Single replacements in a minibinder against a Bacillus subtilis CoA transferase subunit

The target is the probable succinyl-CoA:3-ketoacid coenzyme A transferase subunit A from Bacillus subtilis.

Target sequence: MGKVLSSSKEAAKLIHDGDTLIAGGFGLCGIPEQLILSIRDQGVKDLTVVSNNCGVDDWGLGLLLANKQIKKMIASYVGENKIFERQFLSGELEVELVPQGTLAERIRAGGAGIPGFYTATGVGTSIAEGKEHKTFGGRTYVLERGITGDVAIVKAWKADTMGNLIFRKTARNFNPIAAMAGKITIAEAEEIVEAGELDPDHIHTPGIYVQHVVLGASQEKRIEKRTVQQASGKGEAK

Starting binder sequence: MTAAERKMMEKLEVMQVLNIAKREDLKGKLLQTGSGAWKRFYRREIRAVEAMMRFVRRQQAKLEQ

Folding the sequences together gives this model.
């Protein structure tokens, strides 16, 4: 009963070719890693991915880049990622970079049903080129469009069977707004409890926004594994 | 410069503006944290941004006259 799916493999079936996928996280913190692995294994293609970060060459959203599953990235930041660099230069990856605060607000607006808003951010720079401009009270603003996704994937600390979510403090930046912006929102939770077991005064995302929940790995164990893998010397000549 | 090269230069300029902003944001967070683990994380992220900034500069140099 409830919104719990049996596996991230089952959840990944809800993502289709050409979908817009909104992914939560900050850097490698608070990412739905099991969902991303299952999406990679499914091989869905031509995704438009909206996220704060593109991931790294061998983990997170970088895995989807490496498997050539992403047509377009909408992001606020790209760390060092050689696969990104190659695909960007070749033109096989379309890239839209958006200031971090503007990206967050576009996602929040999309989740609230707001089609667009005016902001002063980026006016007078190449960021504003090609966008509608309007003057309010003697000041120029640029129109930004709200973003929604066909699917949103987020990482929660805890979830209940009705889809109520609690996020870790370190992961809260993009996860809550992403959770509201998907037509289908799937939460990967470190812990799943029965309905009614979460303190309602501490719920960050009400279950009405979340259609599916899956059990995932602990963030602490995930970071620890990543560090060991780097130290084990997969650092090849390639 | 061709039309394609001008379009790429524009994208690179946007990337660099955002990279600079991100680096300054991370430097601020690094200064404010007392946690050794978070300091290591922010320093790593700063290095990654700076690597991307160098990538952008190299591509701009290739496109300039």
């Amino acid at each position: 009963m409830g919104k719990v799916l049996s596996s991230s493999k089952e959840a990944a079936k809800l993502i289709h070719d050409g979908d817009t996928l909104i992914a939560g996280g900050f850097g490698l913190c608070g990412i739905p890693e099991q969902l991303i692995l299952s999406i990679r294994d499914q091989g869905v293609k031509d995704l438009t991915v909206v996220s704060n970060n593109c991931g790294v060459d061998d983990w997170g959203l970088g895995l989807l880049l490496a498997n050539k599953q992403i047509k377009k990235m909408i992001a606020s930041y790209v760390g060092e990622n050689k696969i990104f660099e190659r695909q960007f230069l070749s033109g096989e990856l379309e890239v839209e970079l958006v200031p971090q605060g503007t990206l967050a607000e576009r996602i929040r607006a999309g989740g609230a049903g707001i089609p667009g808003f005016y902001t002063a951010t980026g006016v007078g720079t190449s960021i504003a080129e090609g966008k509608e401009h309007k003057t309010f009270g003697g000041r120029t603003y640029v129109l930004e469009r709200g973003i929604t996704g066909d699917v949103a994937i987020v990482k929660a600390w805890k979830a209940d069977t009705m889809g109520n979510l609690i996020f870790r403090k370190t992961a809260r930046n993009f996860n809550p707004i992403a959770a509201m912006a998907g037509k289908i929102t799937i939460a990967e939770a470190e812990e799943i409890v029965e309905a009614g077991e979460l303190d309602p005064d501490h719920i960050h995302t009400p279950g009405i926004y979340v259609q599916h929940v899956v059990l995932g790995a602990s963030q602490e164990k995930r970071i620890e594994k990543r560090t060991v893998q780097q130290a084990s010397g997969k650092g090849e000549a390639k | 410069m061709t039309a394609a090269e001008r379009k790429m230069m524009e994208k690179l300029e946007v990337m660099q503006v955002l990279n600079i902003a991100k680096r300054e944001d991370l430097k601020g967070k690094l200064l404010q944290t007392g946690s050794g683990a978070w300091k290591r994380f922010y320093r790593r992220e700063i290095r990654a941004v700076e690597a991307m900034m160098r990538f952008v500069r190299r591509q701009q140099a290739k496109l300039e006259q």

Every structure and effect described here rests on a computer prediction of the interface, and none on measurement.

Trial 1. Replacing Lys29 with Leu in the first helix of the starting binder is predicted to be beneficial. Both side chains only graze the target's Phe26, so the contacts do not explain the gain, although an uncharged, nonpolar residue may be easier to accommodate near that ring. Leu29 is carried forward in the running best.

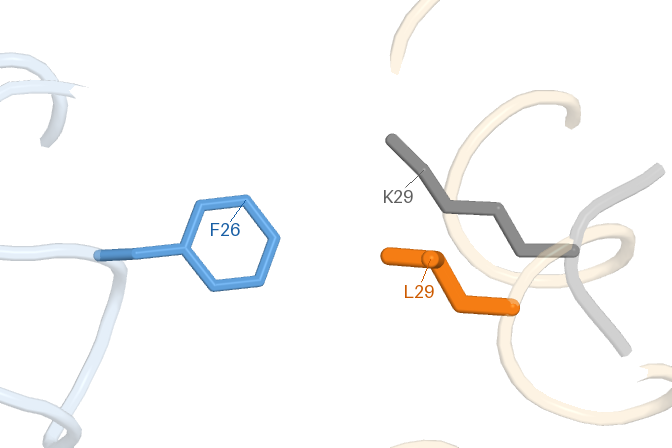
Binder Lys29 to Leu beside target Phe26, with the old side chain in gray, the new one in orange and the target in blue. The close-ups each come from a single predicted structure, whose polar contacts are dashed; a bond that most other predictions lack is treated as absent in the text.

Trial 2. Val49 to Thr, in the binder's second helix, is expected to hurt badly. Valine rests against the target's Tyr77, whereas threonine hardly reaches it. Binder Met15 also loses target Phe84 and Leu97 while picking up Val95. Threonine has nearly the shape of valine, with a hydroxyl in place of a methyl, so the likely problem is polarity at a spot that favors nonpolar packing. Val49 stays.

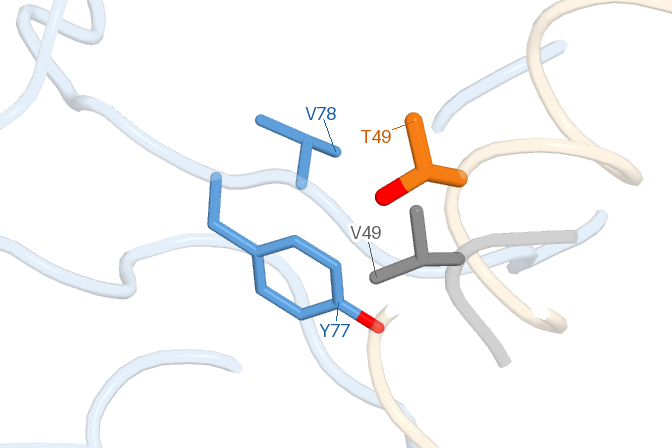
Binder Val49 to Thr, with target Tyr77 and Val78.

Trial 3. Met15 to Asn, in the binder's first helix, comes out far behind the running best in the prediction. Methionine lies against a hydrophobic patch formed by the target's Phe84, Phe88 and Leu97. With asparagine, the model cannot place the binder reliably, so there are no new contacts to interpret. A short, polar amide is probably a poor substitute for a long, nonpolar chain on this patch. Met15 is retained.

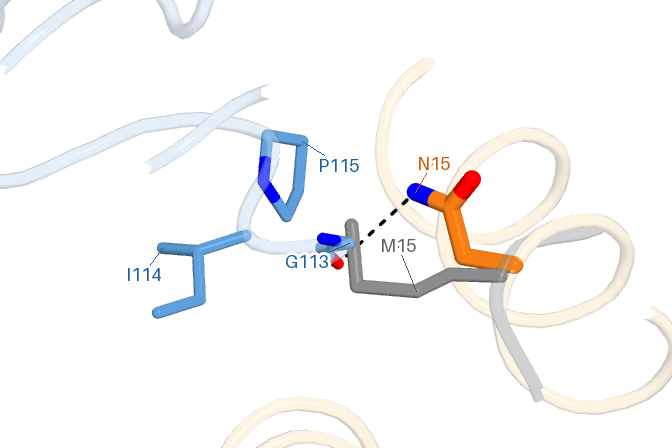
Binder Met15 to Asn, with the old binder laid onto the new pose and target Gly113, Ile114 and Pro115 drawn.

Trial 4. Val17 to Met, also in the binder's first helix, is computed to be favorable. Valine only brushes the target's Ile127, while methionine settles against it. The longer, flexible side chain seems to close a gap between two nonpolar surfaces. The gain comes even though binder Glu10 now sits near the similarly charged Glu129 of the target. Met17 joins Leu29 in the running best.

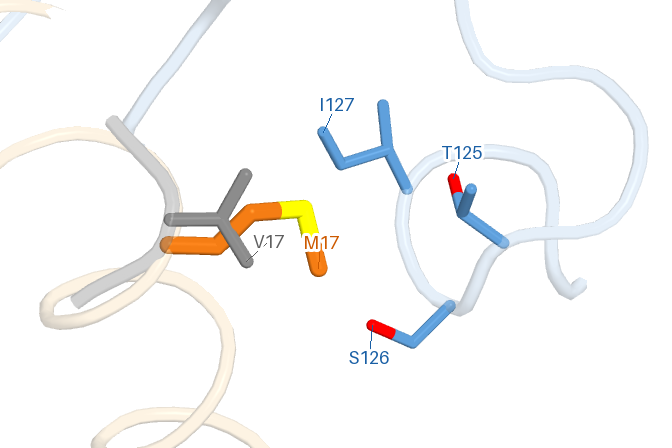
Binder Val17 to Met, with target Thr125, Ser126 and Ile127.

Trial 5. Lys22 to Ile, in the first helix, makes the binder less likely to bind, by the model. Lysine does two jobs here, lying along the target's Tyr77 and hydrogen bonding to its Gln100. Isoleucine touches both residues, but its side chain cannot form a hydrogen bond. The bond from binder Asn19 to the backbone of target Val78 disappears too, and these polar losses plausibly account for the setback. Lys22 stays.

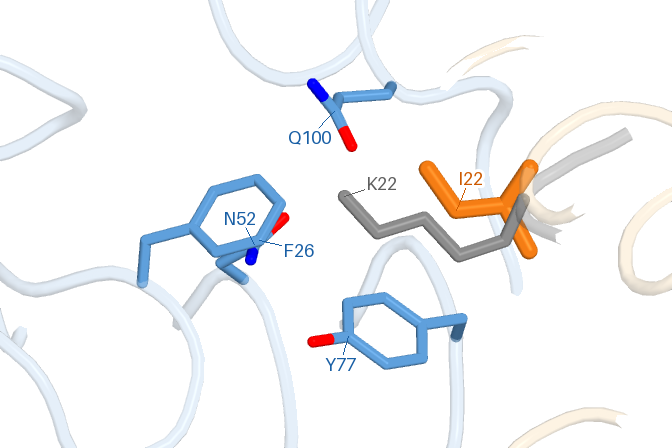
Binder Lys22 to Ile, with target Phe26, Asn52, Tyr77 and Gln100.

Trial 6. Trp38 to Tyr, in the binder's second helix, is predicted to be neutral. Tyrosine keeps tryptophan's contacts with the target's Cys29 and Thr170, reaches Ile223 and adds a hydrogen bond to Thr170. Elsewhere, binder Glu45 loses its hydrogen bond to target Tyr77. The gains and losses may cancel, or this position may simply contribute little. The running best keeps Trp38.

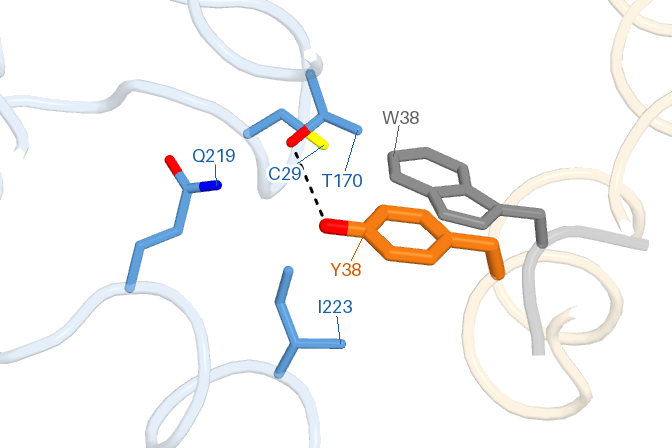
Binder Trp38 to Tyr, with target Cys29, Thr170, Gln219 and Ile223.

Trial 7. Val49 to Tyr, in the binder's second helix, is predicted to be deleterious. Where valine meets the target's Tyr77, tyrosine also contacts Val78 and Gly79 and hydrogen bonds to Asn53. However, binder Asn19 and Lys22 lose their hydrogen bonds to the target, and binder Leu18 parts from target Val98. The large ring may make its own contacts at the expense of the first helix. Taken with threonine, this suggests that the site prefers a side chain both compact and nonpolar, and Val49 remains.

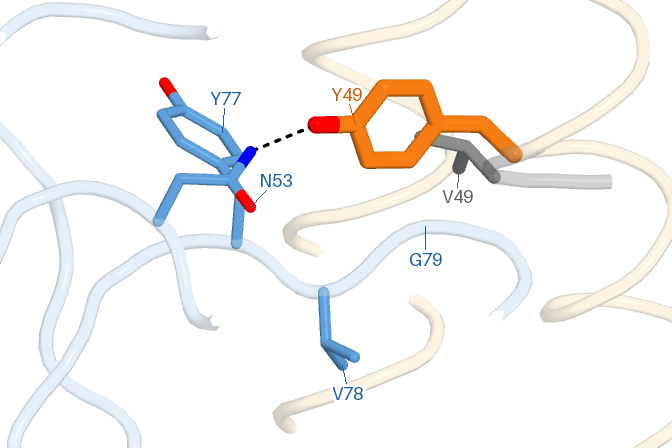
Binder Val49 to Tyr, with target Asn53, Tyr77, Val78 and Gly79.

Trial 8. Ala37 to Leu, in the binder's second helix, comes out about level in the prediction. Alanine has no consistent partner, while leucine reaches the target's Ile223, Glu224 and Thr227. Meanwhile, binder Phe41 loses target Phe26, and binder Glu45 loses its hydrogen bond to target Tyr77. Covering this extra, partly polar surface apparently brings no net benefit, so Ala37 is kept.

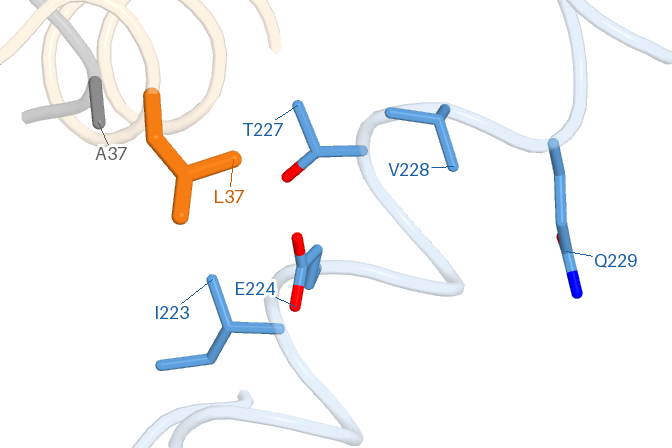
Binder Ala37 to Leu, with target Ile223, Glu224, Thr227, Val228 and Gln229.

Trial 9. Asn19 to Leu, in the binder's first helix, is computed to be unfavorable. Asparagine hydrogen bonds to the backbone of the target's Val78, whereas leucine makes only glancing contact with Val78 and Tyr77. The two side chains are similar in size, but leucine has nothing to offer a polar backbone group. It probably gives up a useful bond for very little packing. Asn19 stays.

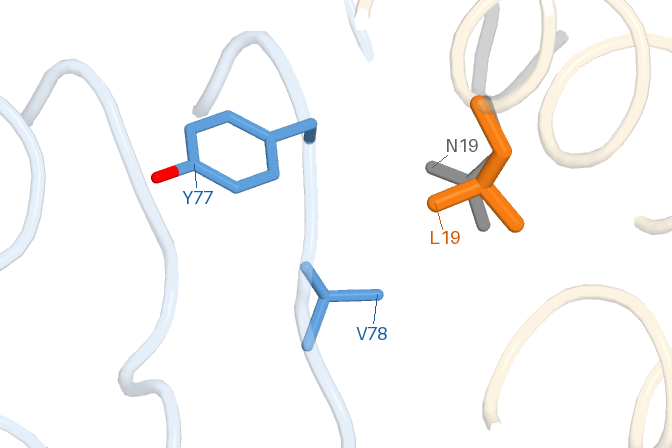
Binder Asn19 to Leu, with target Tyr77 and Val78.

Trial 10. Trp38 to Asn, in the binder's second helix, is expected neither to help nor to hurt. Tryptophan's packing against the target's Cys29 and Thr170 is lost, and asparagine finds no lasting partner. Since tryptophan, tyrosine and asparagine all fare about equally, this position appears to carry little of the interface, despite the size of its ring. The running best is unchanged.

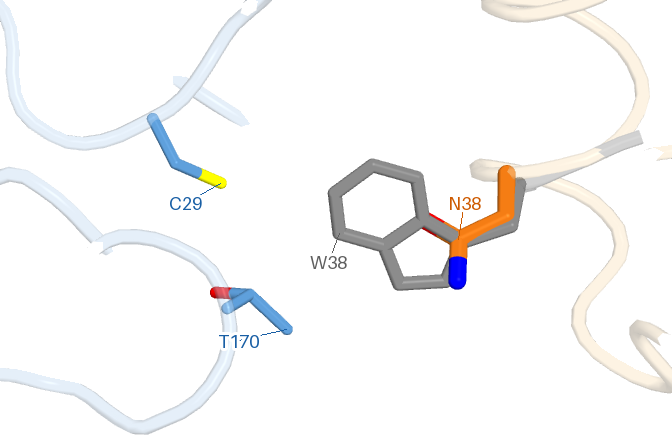
Binder Trp38 to Asn, with target Cys29 and Thr170.

Trial 11. Ala48 to Ser, in the binder's second helix, comes out slightly ahead in the prediction. Alanine sits against Gly79 and Glu80 in a target loop, and its backbone hydrogen bonds to that of Glu80. Serine preserves this bond and trades the packing for a second hydrogen bond to the Glu80 backbone. A small hydroxyl-bearing side chain plausibly suits such a close approach to the main chain. Ser48 is carried forward with Met17 and Leu29.

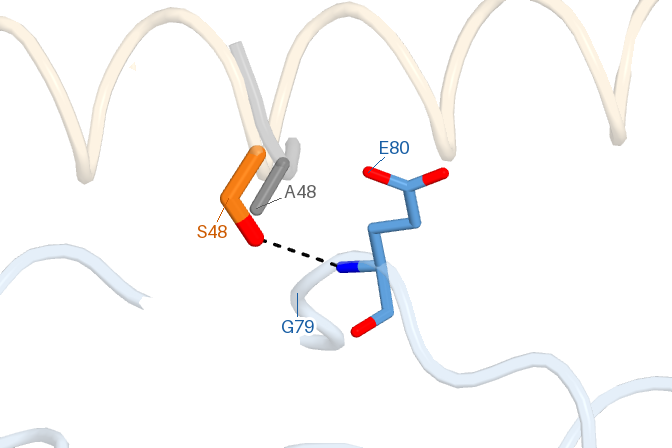
Binder Ala48 to Ser, with target Gly79 and Glu80.

Trial 12. Trp38 to Tyr, now in the binder that carries Ser48, is computed to make little difference. Tyrosine again keeps the contacts with the target's Cys29 and Thr170, adding Ile223 and a hydrogen bond to Thr170. The repeat supports the view that extra contacts here are worth little. Trp38 remains.

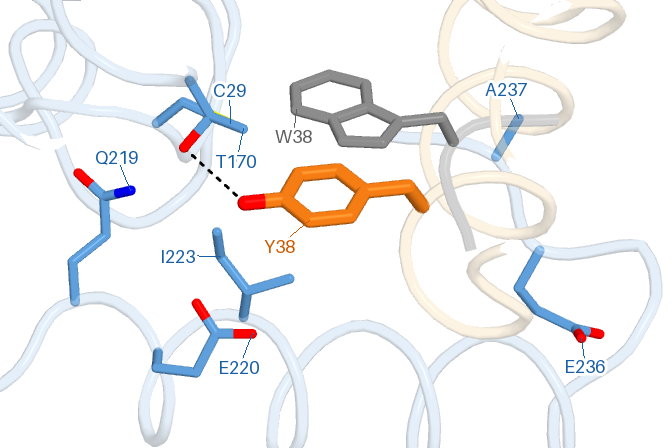
Binder Trp38 to Tyr in the Ser48 design, with target residues including Cys29, Thr170 and Ile223.

Trial 13. Arg44 to Leu, in the second helix, leaves the binder about as likely to bind, by the model. Arginine's hydrogen bond to the target's Gln230 gives way to packing against the same residue. The arginine has changed partners between earlier variants, which hints at a mobile side chain whose bond is easily spared. The running best keeps Arg44.

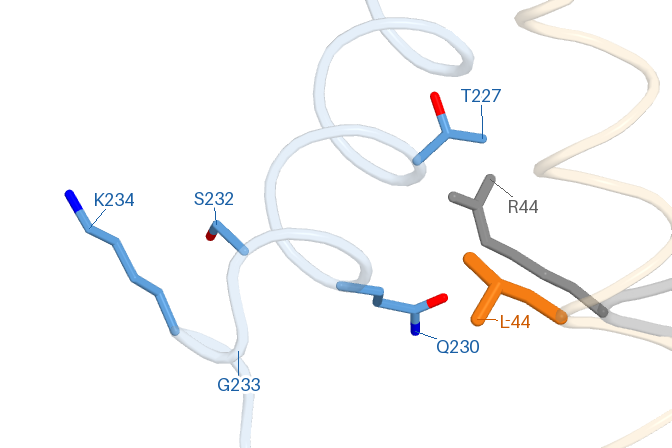
Binder Arg44 to Leu, with target Thr227, Gln230, Ser232, Gly233 and Lys234.

Trial 14. Phe55 to Lys, in the binder's second helix, is predicted to be strongly deleterious. The phenyl ring lies across Glu85, Phe88 and Leu89 on a target helix. Lysine forms a salt bridge with target Glu85, but gives up that packing and comes near the like charge of target Lys238. The binder also shifts, so that its Met8 and Leu12 leave target Phe88 and its Met15 leaves target Phe84. The salt bridge appears to be poor compensation for a ring that helps seat both helices. Phe55 stays.

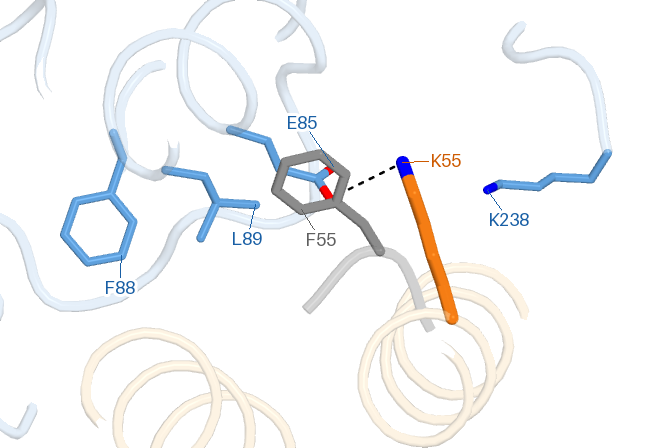
Binder Phe55 to Lys, with target Glu85, Phe88, Leu89 and Lys238.

Trial 15. Leu26 to Met, in the binder's first helix, is predicted to be neutral. Leucine skims the target's Phe26, while methionine leans on its Tyr77. One nonpolar side chain seems to serve about as well as the other, and the contacts do not show why the added packing brings no gain. Leu26 is retained.

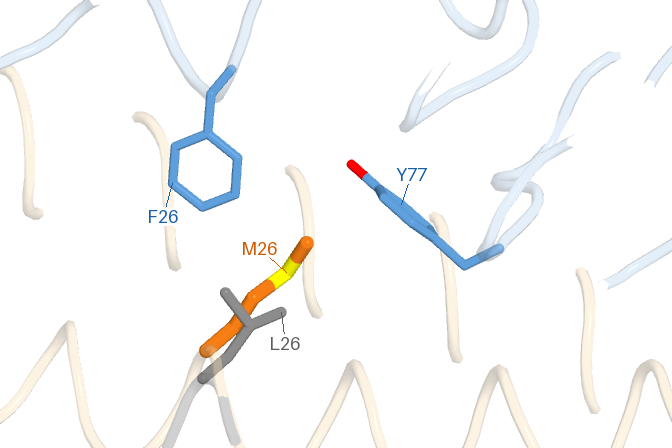
Binder Leu26 to Met, with target Phe26 and Tyr77.

Trial 16. Asn19 to Leu, this time in the binder that carries Ser48, is expected to hurt. The hydrogen bond to the backbone of the target's Val78 is again exchanged for a faint contact, and binder Lys22 also loses its bond to target Gln100. Seeing the same outcome in two backgrounds strengthens the inference that the asparagine's amide matters. Asn19 stays.

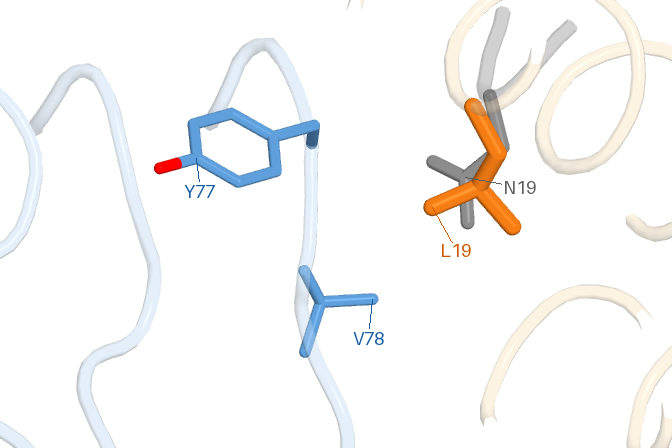
Binder Asn19 to Leu in the Ser48 design, with target Tyr77 and Val78.

The best design overall combines Val17 to Met, Lys29 to Leu and Ala48 to Ser. It comes out far ahead of the starting binder in the prediction, and its interface is modelled with confidence.

Final binder sequence: MTAAERKMMEKLEVMQMLNIAKREDLKGLLLQTGSGAWKRFYRREIRSVEAMMRFVRRQQAKLEQ

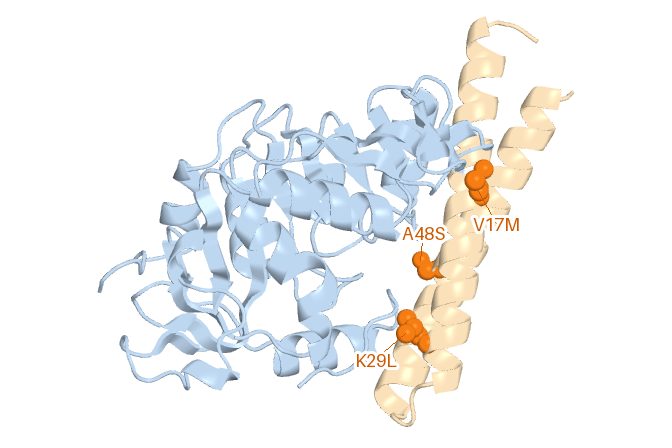
The whole final complex, with the target in pale blue, the binder in pale orange and binder Met17, Leu29 and Ser48 as orange spheres.

Against this target, the predictions chiefly favor nonpolar side chains at binder positions 15, 49 and 55. A long methionine at 15 and an aromatic ring at 55 cover the target's patch of Phe84, Phe88, Leu89 and Leu97, while a compact valine at 49 meets its Tyr77. Binder Met8, Leu12, Leu18 and Met52 also touch that patch, although no trial tests them. Methionine is favored at 17, where it reaches target Ile127, and so is leucine at 29, for less evident reasons.

The predictions also favor a few well-placed hydrogen bonds: binder Asn19 to the backbone of target Val78, binder Lys22 to target Gln100 and, by a small margin, binder Ser48 to the backbone of target Glu80. They argue against polar or charged replacements at binder positions 15, 49 and 55, a bulky ring at 49, and purely hydrocarbon side chains at 19 and 22. Binder positions 26, 37, 38 and 44 tolerate the replacements tried, but new contacts there bring no predicted gain.